# Substitutions in a minibinder against a Streptomyces tetracycline repressor-like protein

The target is a tetracycline repressor-like C-terminal domain-containing protein from Streptomyces. Its site is a mostly helical surface with a short loop, mixing nonpolar and charged side chains. All structures and effects on binding described here are computed, not measured.

Target sequence: MARHEADRVIHDQQELSSLTSWAAWYQWRDKVVDRYRAQGTDCPLHAALSQLGTASDAASTVAGELLDQWQQQLAAGIRRMRDGDEIAHALDADREAAALLAGIQGGVLILLTTDRIAHLEAALDLGIAHLRAPGRRDR

Starting minibinder, 91 residues: MSRSIFEIIREDSSLSFSEKRNFMIIFDVLFFFAESGDSEKLASVMRKISSKLGPDESDKFRRVLAEFLASSKGGEEGEVVREIYDFLPRR

Predicted structure:
């Protein structure tokens, strides 16, 4: 497997631009889970990101660029669904993308630490369910 | 022997532990952008890196790239490393 193949699925502009239906979102969810499960403990990018608290200015800058791009792409996918009336128009796409990104990062970190995929699956499944649920954000 | 750039960094006795970690982060991210085929994003990130590297850090970064290129047989990693190396400002 290529060094970053799983990470590519969660931030590839072409892959994320195809998320125009809920079926596509669930297929993407399955692809993310399958890629990270197959990659296992060979996820050096996520291991490195967990150590950013003492990173140099240059290292922090490039890691930040990566994370910003991932969040922007997720937000764009959410906006496309909102433009298609599949997600409530009052929903803050940037805030929802930030939450989904954080859940994915946390789920992968736990996978690397415990060899358990369930946290990543929960973050993806609950994140998608939250996006789909009209009116739930009012609660 | 054809070593990856990550092995060269890991085995370099002139780099501190934190310098090795920082370079590992930088190259992981750069390879991610390079492997995705987004040349404009790679160039943008390289410009930002160039402004953030101190002189000593820049010299070590360039040296690691040069060491890889001198020992490399080419291939996809070699093409990425050459693109990164050629992007660095001379001087």
């Amino acid at each position: 497997m290529a060094r970053h193949e799983a990470d590519r699925v969660i931030h590839d502009q072409q892959e994320l631009s195809s998320l125009t239906s809920w079926a596509a979102w669930y297929q993407w969810r399955d692809k993310v889970v399958d890629r990270y499960r197959a990659q296992g403990t060979d996820c050096p990018l996520h291991a490195a990101l967990s150590q950013l608290g003492t990173a140099s200015d240059a290292a922090s800058t490039v890691a930040g660029e990566l994370l910003d791009q991932w969040q922007q792409q997720l937000a764009a996918g959410i906006r496309r669904m909102r433009d298609g009336d599949e997600i409530a128009h009052a929903l803050d796409a940037d805030r929802e993308a930030a939450a989904l990104l954080a859940g994915i990062q946390g789920g992968v970190l736990i996978l690397l630490t415990t060899d358990r995929i369930a946290h990543l699956e929960a973050a993806l499944d609950l994140g998608i369910a939250h996006l789909r649920a009209p009116g739930r954000r009012d609660r | 022997m054809s070593r990856s750039i990550f092995e060269i960094i890991r085995e370099d006795s002139s780099l501190s532990f934190s310098e090795k970690r920082n370079f590992m982060i930088i190259f992981d991210v750069l390879f991610f952008f390079a492997e995705s085929g987004d040349s404009e994003k790679l160039a943008s990130v390289m410009r930002k890196i160039s402004s953030k590297l101190g002189p000593d850090e820049s010299d070590k970064f360039r040296r690691v790239l040069a060491e890889f290129l001198a020992s490399s047989k080419g291939g996809e990693e070699g093409e990425v490393v050459r693109e990164i190396y050629d992007f660095l400002p001379r001087r």

Each step makes one or more substitutions in the running best, which at first is the starting binder.

1. What happens when F32Y adds a hydroxyl to a ring on binder helix 2? Result: The substitution is predicted to boost binding, and it joins the running best. Y32 keeps the phenylalanine's contacts with target H4, D7, R8, L66 and W70 and adds a hydrogen bond to W70. The gain probably comes from making a polar contact without giving up aromatic packing.

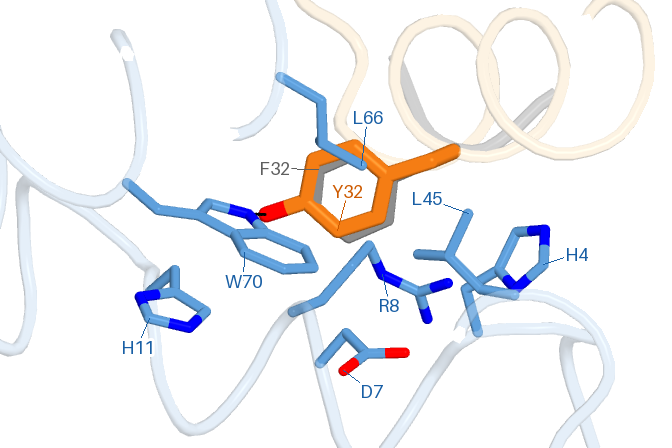
F32Y near target H4, D7, R8, L66 and W70, with the old side chain gray, the new one orange and target residues blue. Dashes in these pictures mark polar contacts in a single prediction; the description keeps to bonds found in a majority of the models.

2. How does the binder fare with two new glutamates, F31E and K41E? Result: The pair is predicted to destabilize the complex severely. Binder F31 only grazes target H4, whereas K41, on helix 3, forms a salt bridge with target E65 and touches Q69. The variant cannot be placed reliably. Repulsion from E65 is a plausible cause, though F31E may contribute.

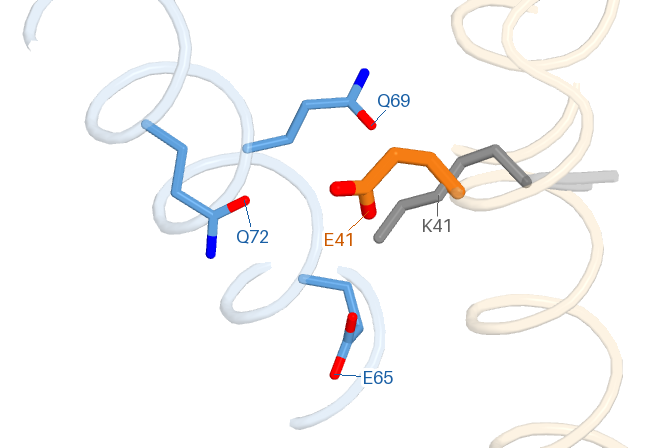
K41E laid onto the earlier pose, beside target E65, Q69 and Q72.

3. What follows from S2P, in the binder's opening loop, together with I49G on helix 3? Result: These substitutions are predicted to diminish binding sharply, leaving no dependable pose. Binder S2 has no lasting target contact, while I49 rests against target A58 and V62. Glycine removes that side chain and proline restricts the backbone, but this step cannot separate their effects.

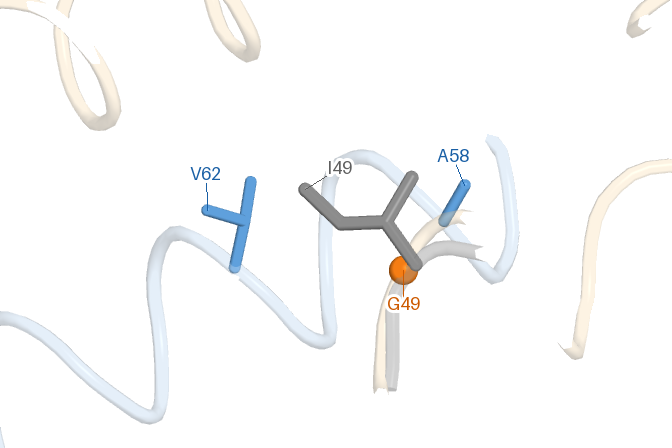
I49G laid onto the earlier pose, with target A58 and V62.

4. What does the larger ring of Y32W do? Result: It is predicted to diminish binding, so tyrosine stays. W32 still touches target L66 and W70, but trades H4, D7 and R8 for Q13 and Q69 and loses the hydrogen bond to W70. Binder D28 also loses its salt bridge to target R3. The indole apparently cannot sit as the phenol does.

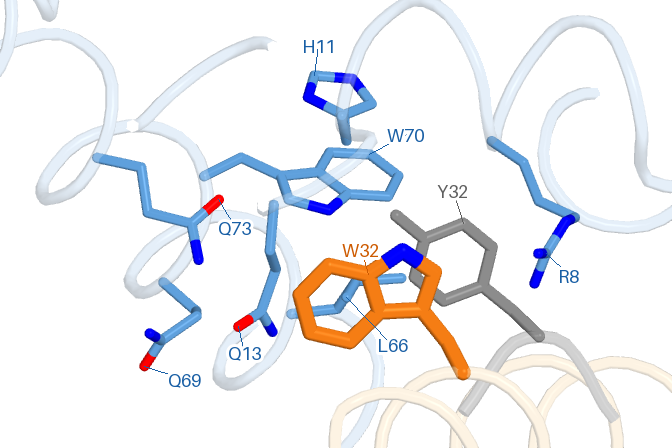
Y32W among target R8, Q13, L66, Q69 and W70.

5. K52M removes a charge from binder helix 3; how does the complex respond? Result: Methionine is predicted to destabilize it. The lysine lies along target D57, A58 and T61, whereas methionine meets T61 and V62 in a different binding pose. A positive charge near the acidic D57 may help position the binder, although no salt bridge is modelled there.

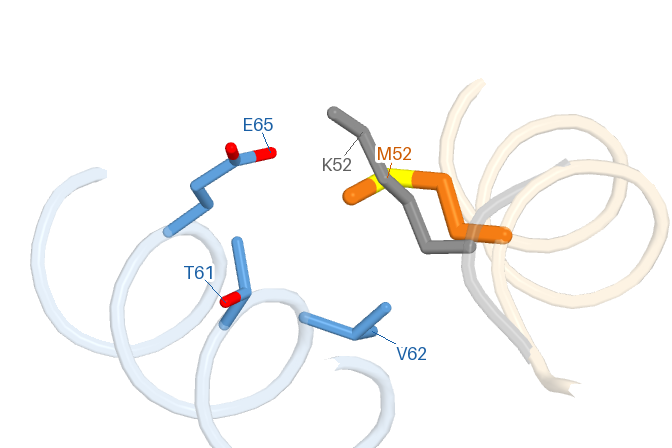
K52M near target T61, V62 and E65, with the old binder laid onto the new pose.

6. What about a branched side chain at the same position, K52L? Result: Leucine is predicted to diminish binding greatly, and K52 is retained. The binder again shifts, with L52 touching target V62 in place of D57, A58 and T61. Both nonpolar replacements end up against V62, suggesting that lysine better suits the polar edge of the site.

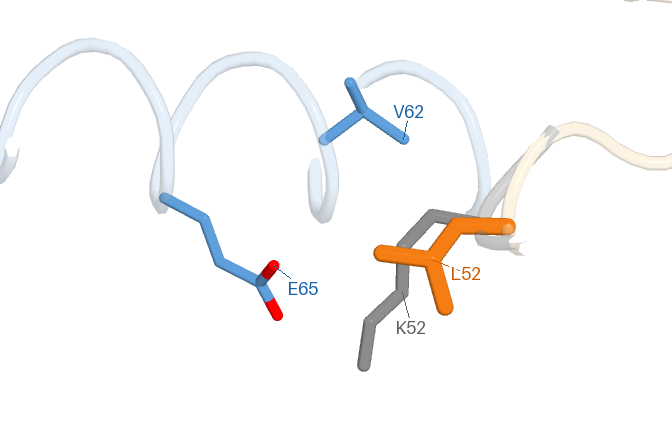
K52L near target V62 and E65, with the old binder laid onto the new pose.

7. What is the effect of I26V with E35Q, both on binder helix 2? Result: Together they are predicted to destabilize the complex strongly. In the running best, I26 covers target A58, A59 and V62, and binder E35 forms a salt bridge with target R8. Valine shortens one side chain and glutamine neutralizes the other. Either could matter, and the variant's placement is too uncertain to show new contacts.

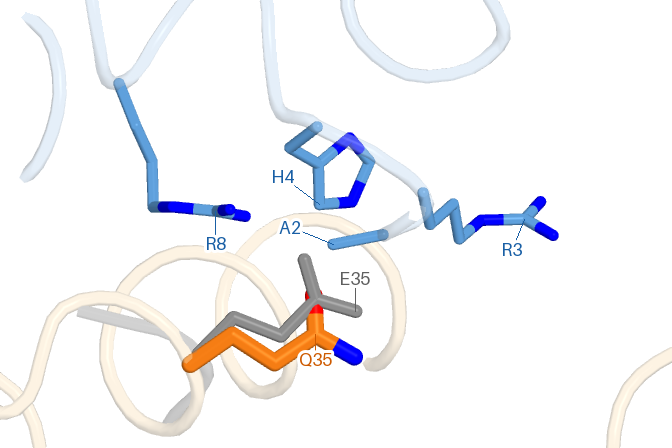
E35Q laid onto the earlier pose, near target A2, R3, H4 and R8.

8. Suppose helix 2 loses two charges through R21Q and D28A; what changes? Result: The combination is predicted to diminish binding. Binder R21 hydrogen-bonds to target T54, including its backbone, while Q21 bonds to target Q51 instead. Binder A28 keeps contact with target L45 but lacks the aspartate's salt bridge to R3 and backbone hydrogen bond to H4. Releasing the target loop at T54 may be costly, but neither substitution is tested alone.

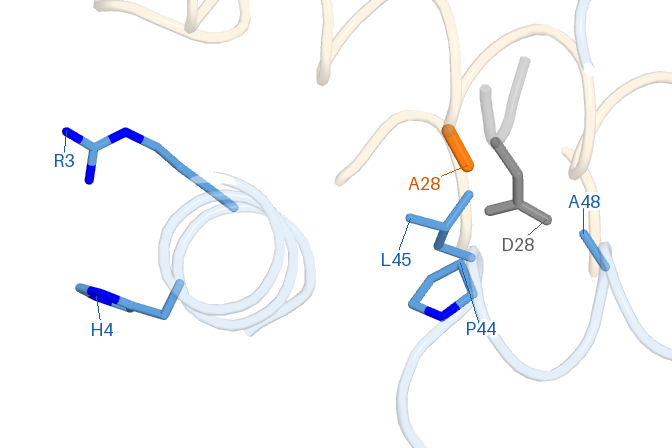
D28A with target R3, H4, P44 and L45.

9. How do F6R and Y32E, which exchange aromatic rings for charges, affect the complex? Result: They are predicted to destabilize it. On binder helix 1, F6 leans on target R3, while R6 finds no regular partner. Binder E32 hydrogen-bonds to target H11 and touches L45 and L66, but no longer reaches W70. Lost ring packing at either position could account for the decline.

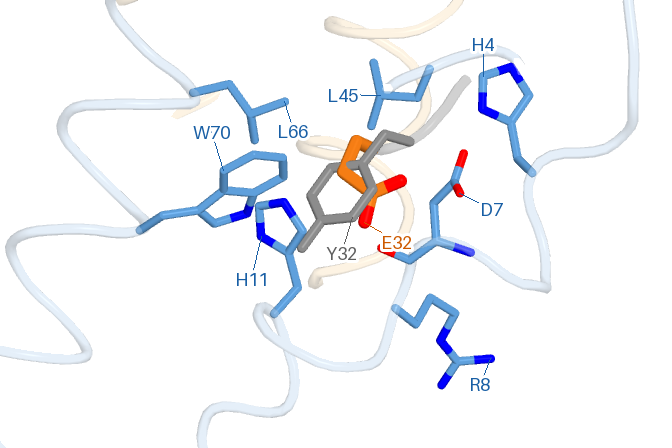
Y32E among target H11, L45, L66 and W70.

10. What does one extra carbon on helix 2, V29I, do? Result: This substitution alone is predicted to diminish binding drastically. Binder V29 sits against target V62 and L66, and no trustworthy pose emerges with isoleucine. Since both residues are nonpolar and beta-branched, the likely difficulty is a lack of room.

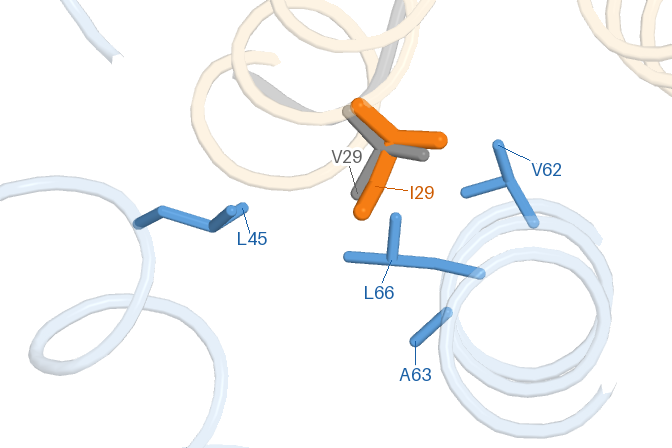
V29I laid onto the earlier pose, facing target L45, V62, A63 and L66.

11. How does an aliphatic side chain compare with a ring in F33I? Result: Isoleucine is predicted to destabilize the complex. F33, on binder helix 2, lies against target L66, whereas I33 merely brushes target Q69. Other contacts disappear too, including that of binder I25 with target L52. The ring's reach seems to help seat the helix.

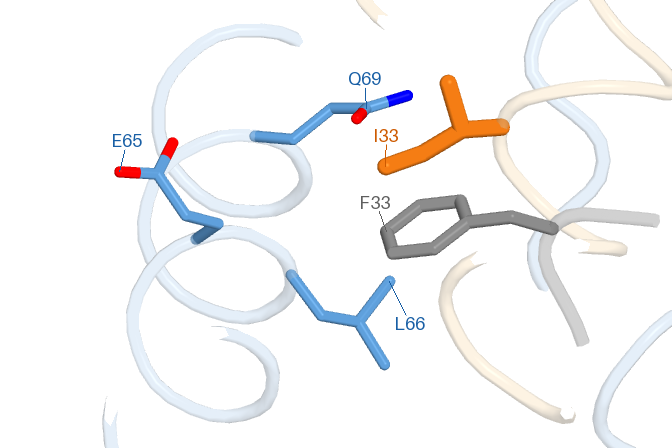
F33I beside target E65, L66 and Q69.

12. What happens when D28L makes an acidic binder position nonpolar? Result: The change is predicted to diminish binding. L28 touches target E5 and L45, giving up P44 and the polar links to R3 and H4. Binder Y32 also exchanges target H4 and D7 for V9 and I10. Leucine's branched bulk may fit poorly beside the target's first helix.

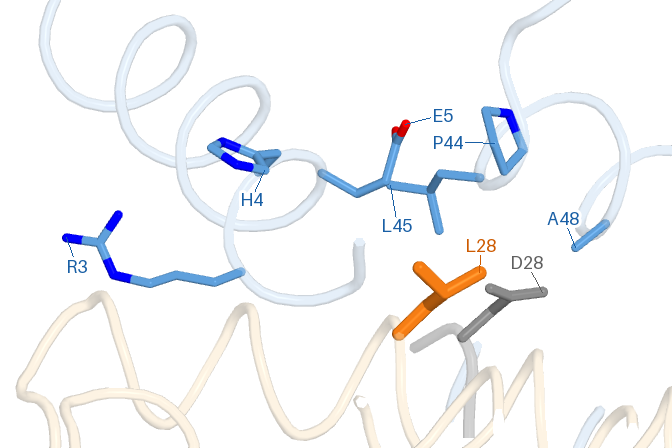
D28L near target R3, H4, E5, P44 and L45.

13. What comes of a longer, more flexible side chain on helix 2, I25M? Result: Methionine is predicted to destabilize the complex greatly, and the binder has no reliable placement. Binder I25 nestles among target A48, L52 and A59. That nonpolar patch probably needs isoleucine's compact shape as well as its hydrophobicity.

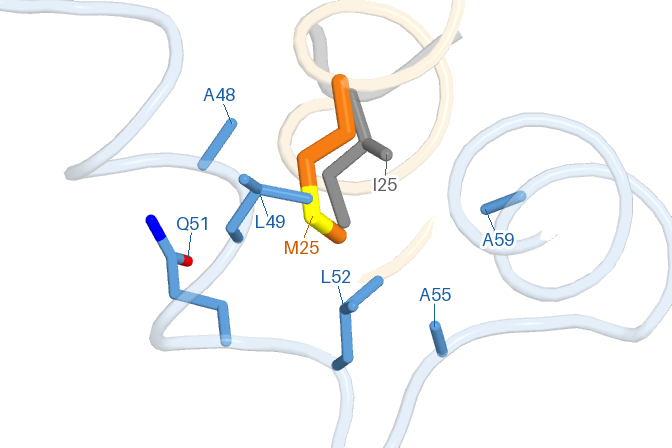
I25M laid onto the earlier pose, among target A48, L52 and A59.

14. How does the binder respond to an imidazole ring at position 28, D28H? Result: Histidine is predicted to boost binding, and it joins Y32 in the running best. H28 keeps the contacts with target P44 and L45 but loses those with R3 and H4, so the salt bridge appears dispensable. No new contact explains the gain. One possibility is that an uncharged residue is easier to bury beside this nonpolar pair.

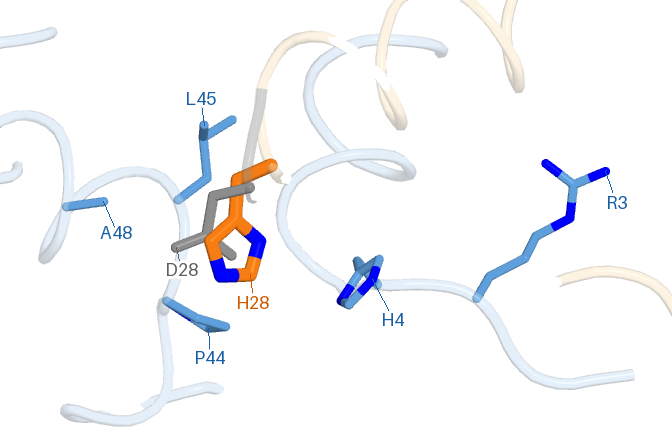
D28H with target R3, H4, P44 and L45.

15. What if F33I returns in this background, accompanied by K48G on helix 3? Result: The two are predicted to diminish binding steeply, with no credible pose. Binder F33 now contacts target E65, L66 and Q69, and binder K48 forms a salt bridge with that same E65. Removing the bridge may compound the cost of F33I seen in step 11, though the backgrounds differ.

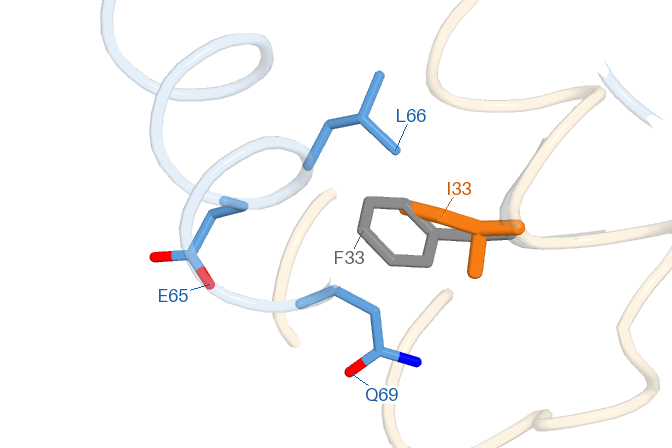
F33I laid onto the earlier pose, beside target E65, L66 and Q69.

16. What results from trimming two binder side chains with H28A and I49G? Result: The pair is predicted to stabilize the complex, and both are kept. A28 touches target L45 but not P44, and G49 only skims target A58, T61 and V62, which the isoleucine contacts fully. Binder K52 loses target T61, and binder E35 comes close to the like-charged target D7. These contacts do not explain the gain. A28 and G49 each appear in an unfavorable pair earlier, in steps 8 and 3, so their partners or backgrounds probably matter.

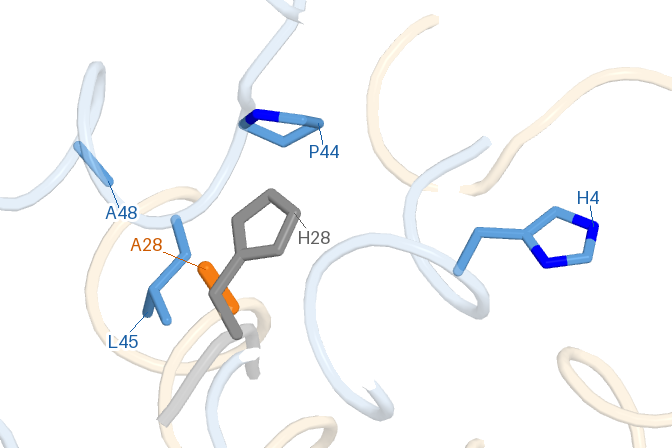
H28A near target H4, P44, L45 and A48.

The best design overall comes from step 16. It carries D28A, F32Y and I49G relative to the start, which together are predicted to boost binding greatly, and its interface is modelled with confidence.

Final sequence: MSRSIFEIIREDSSLSFSEKRNFMIIFAVLFYFAESGDSEKLASVMRKGSSKLGPDESDKFRRVLAEFLASSKGGEEGEVVREIYDFLPRR

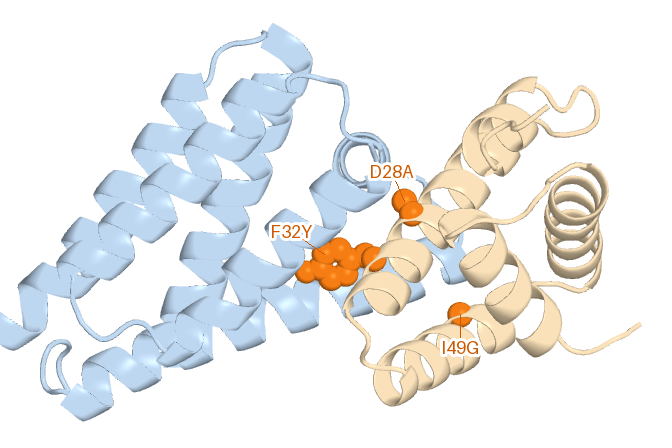
The final complex, with the target pale blue, the binder pale orange and the side chains changed from the start as orange spheres.

For this target, the predictions favor a closely fitted nonpolar face on binder helix 2. I25 meets target A48, L52 and A59, while binder I26 and V29 cover the patch around target V62. Aromatic rings complete the face: phenylalanine at 33 against target L66, and tyrosine at 32, which both packs against and hydrogen-bonds to target W70. Position 28, beside target L45, needs no charge, accepting histidine or, alongside G49, alanine.

Around that face, the favored designs keep polar partners. Binder R21 and N22 hydrogen-bond to the target loop at T54 and S56, binder K41 and K48 pair with target E65, and binder K52 lies beside target D57, though only K52 among these is tested alone. The predictions argue against isoleucine at 29 or 33, methionine at 25, tryptophan at 32, leucine at 28 and nonpolar replacements at 52, and more tentatively against removing the positive charges that face target E65.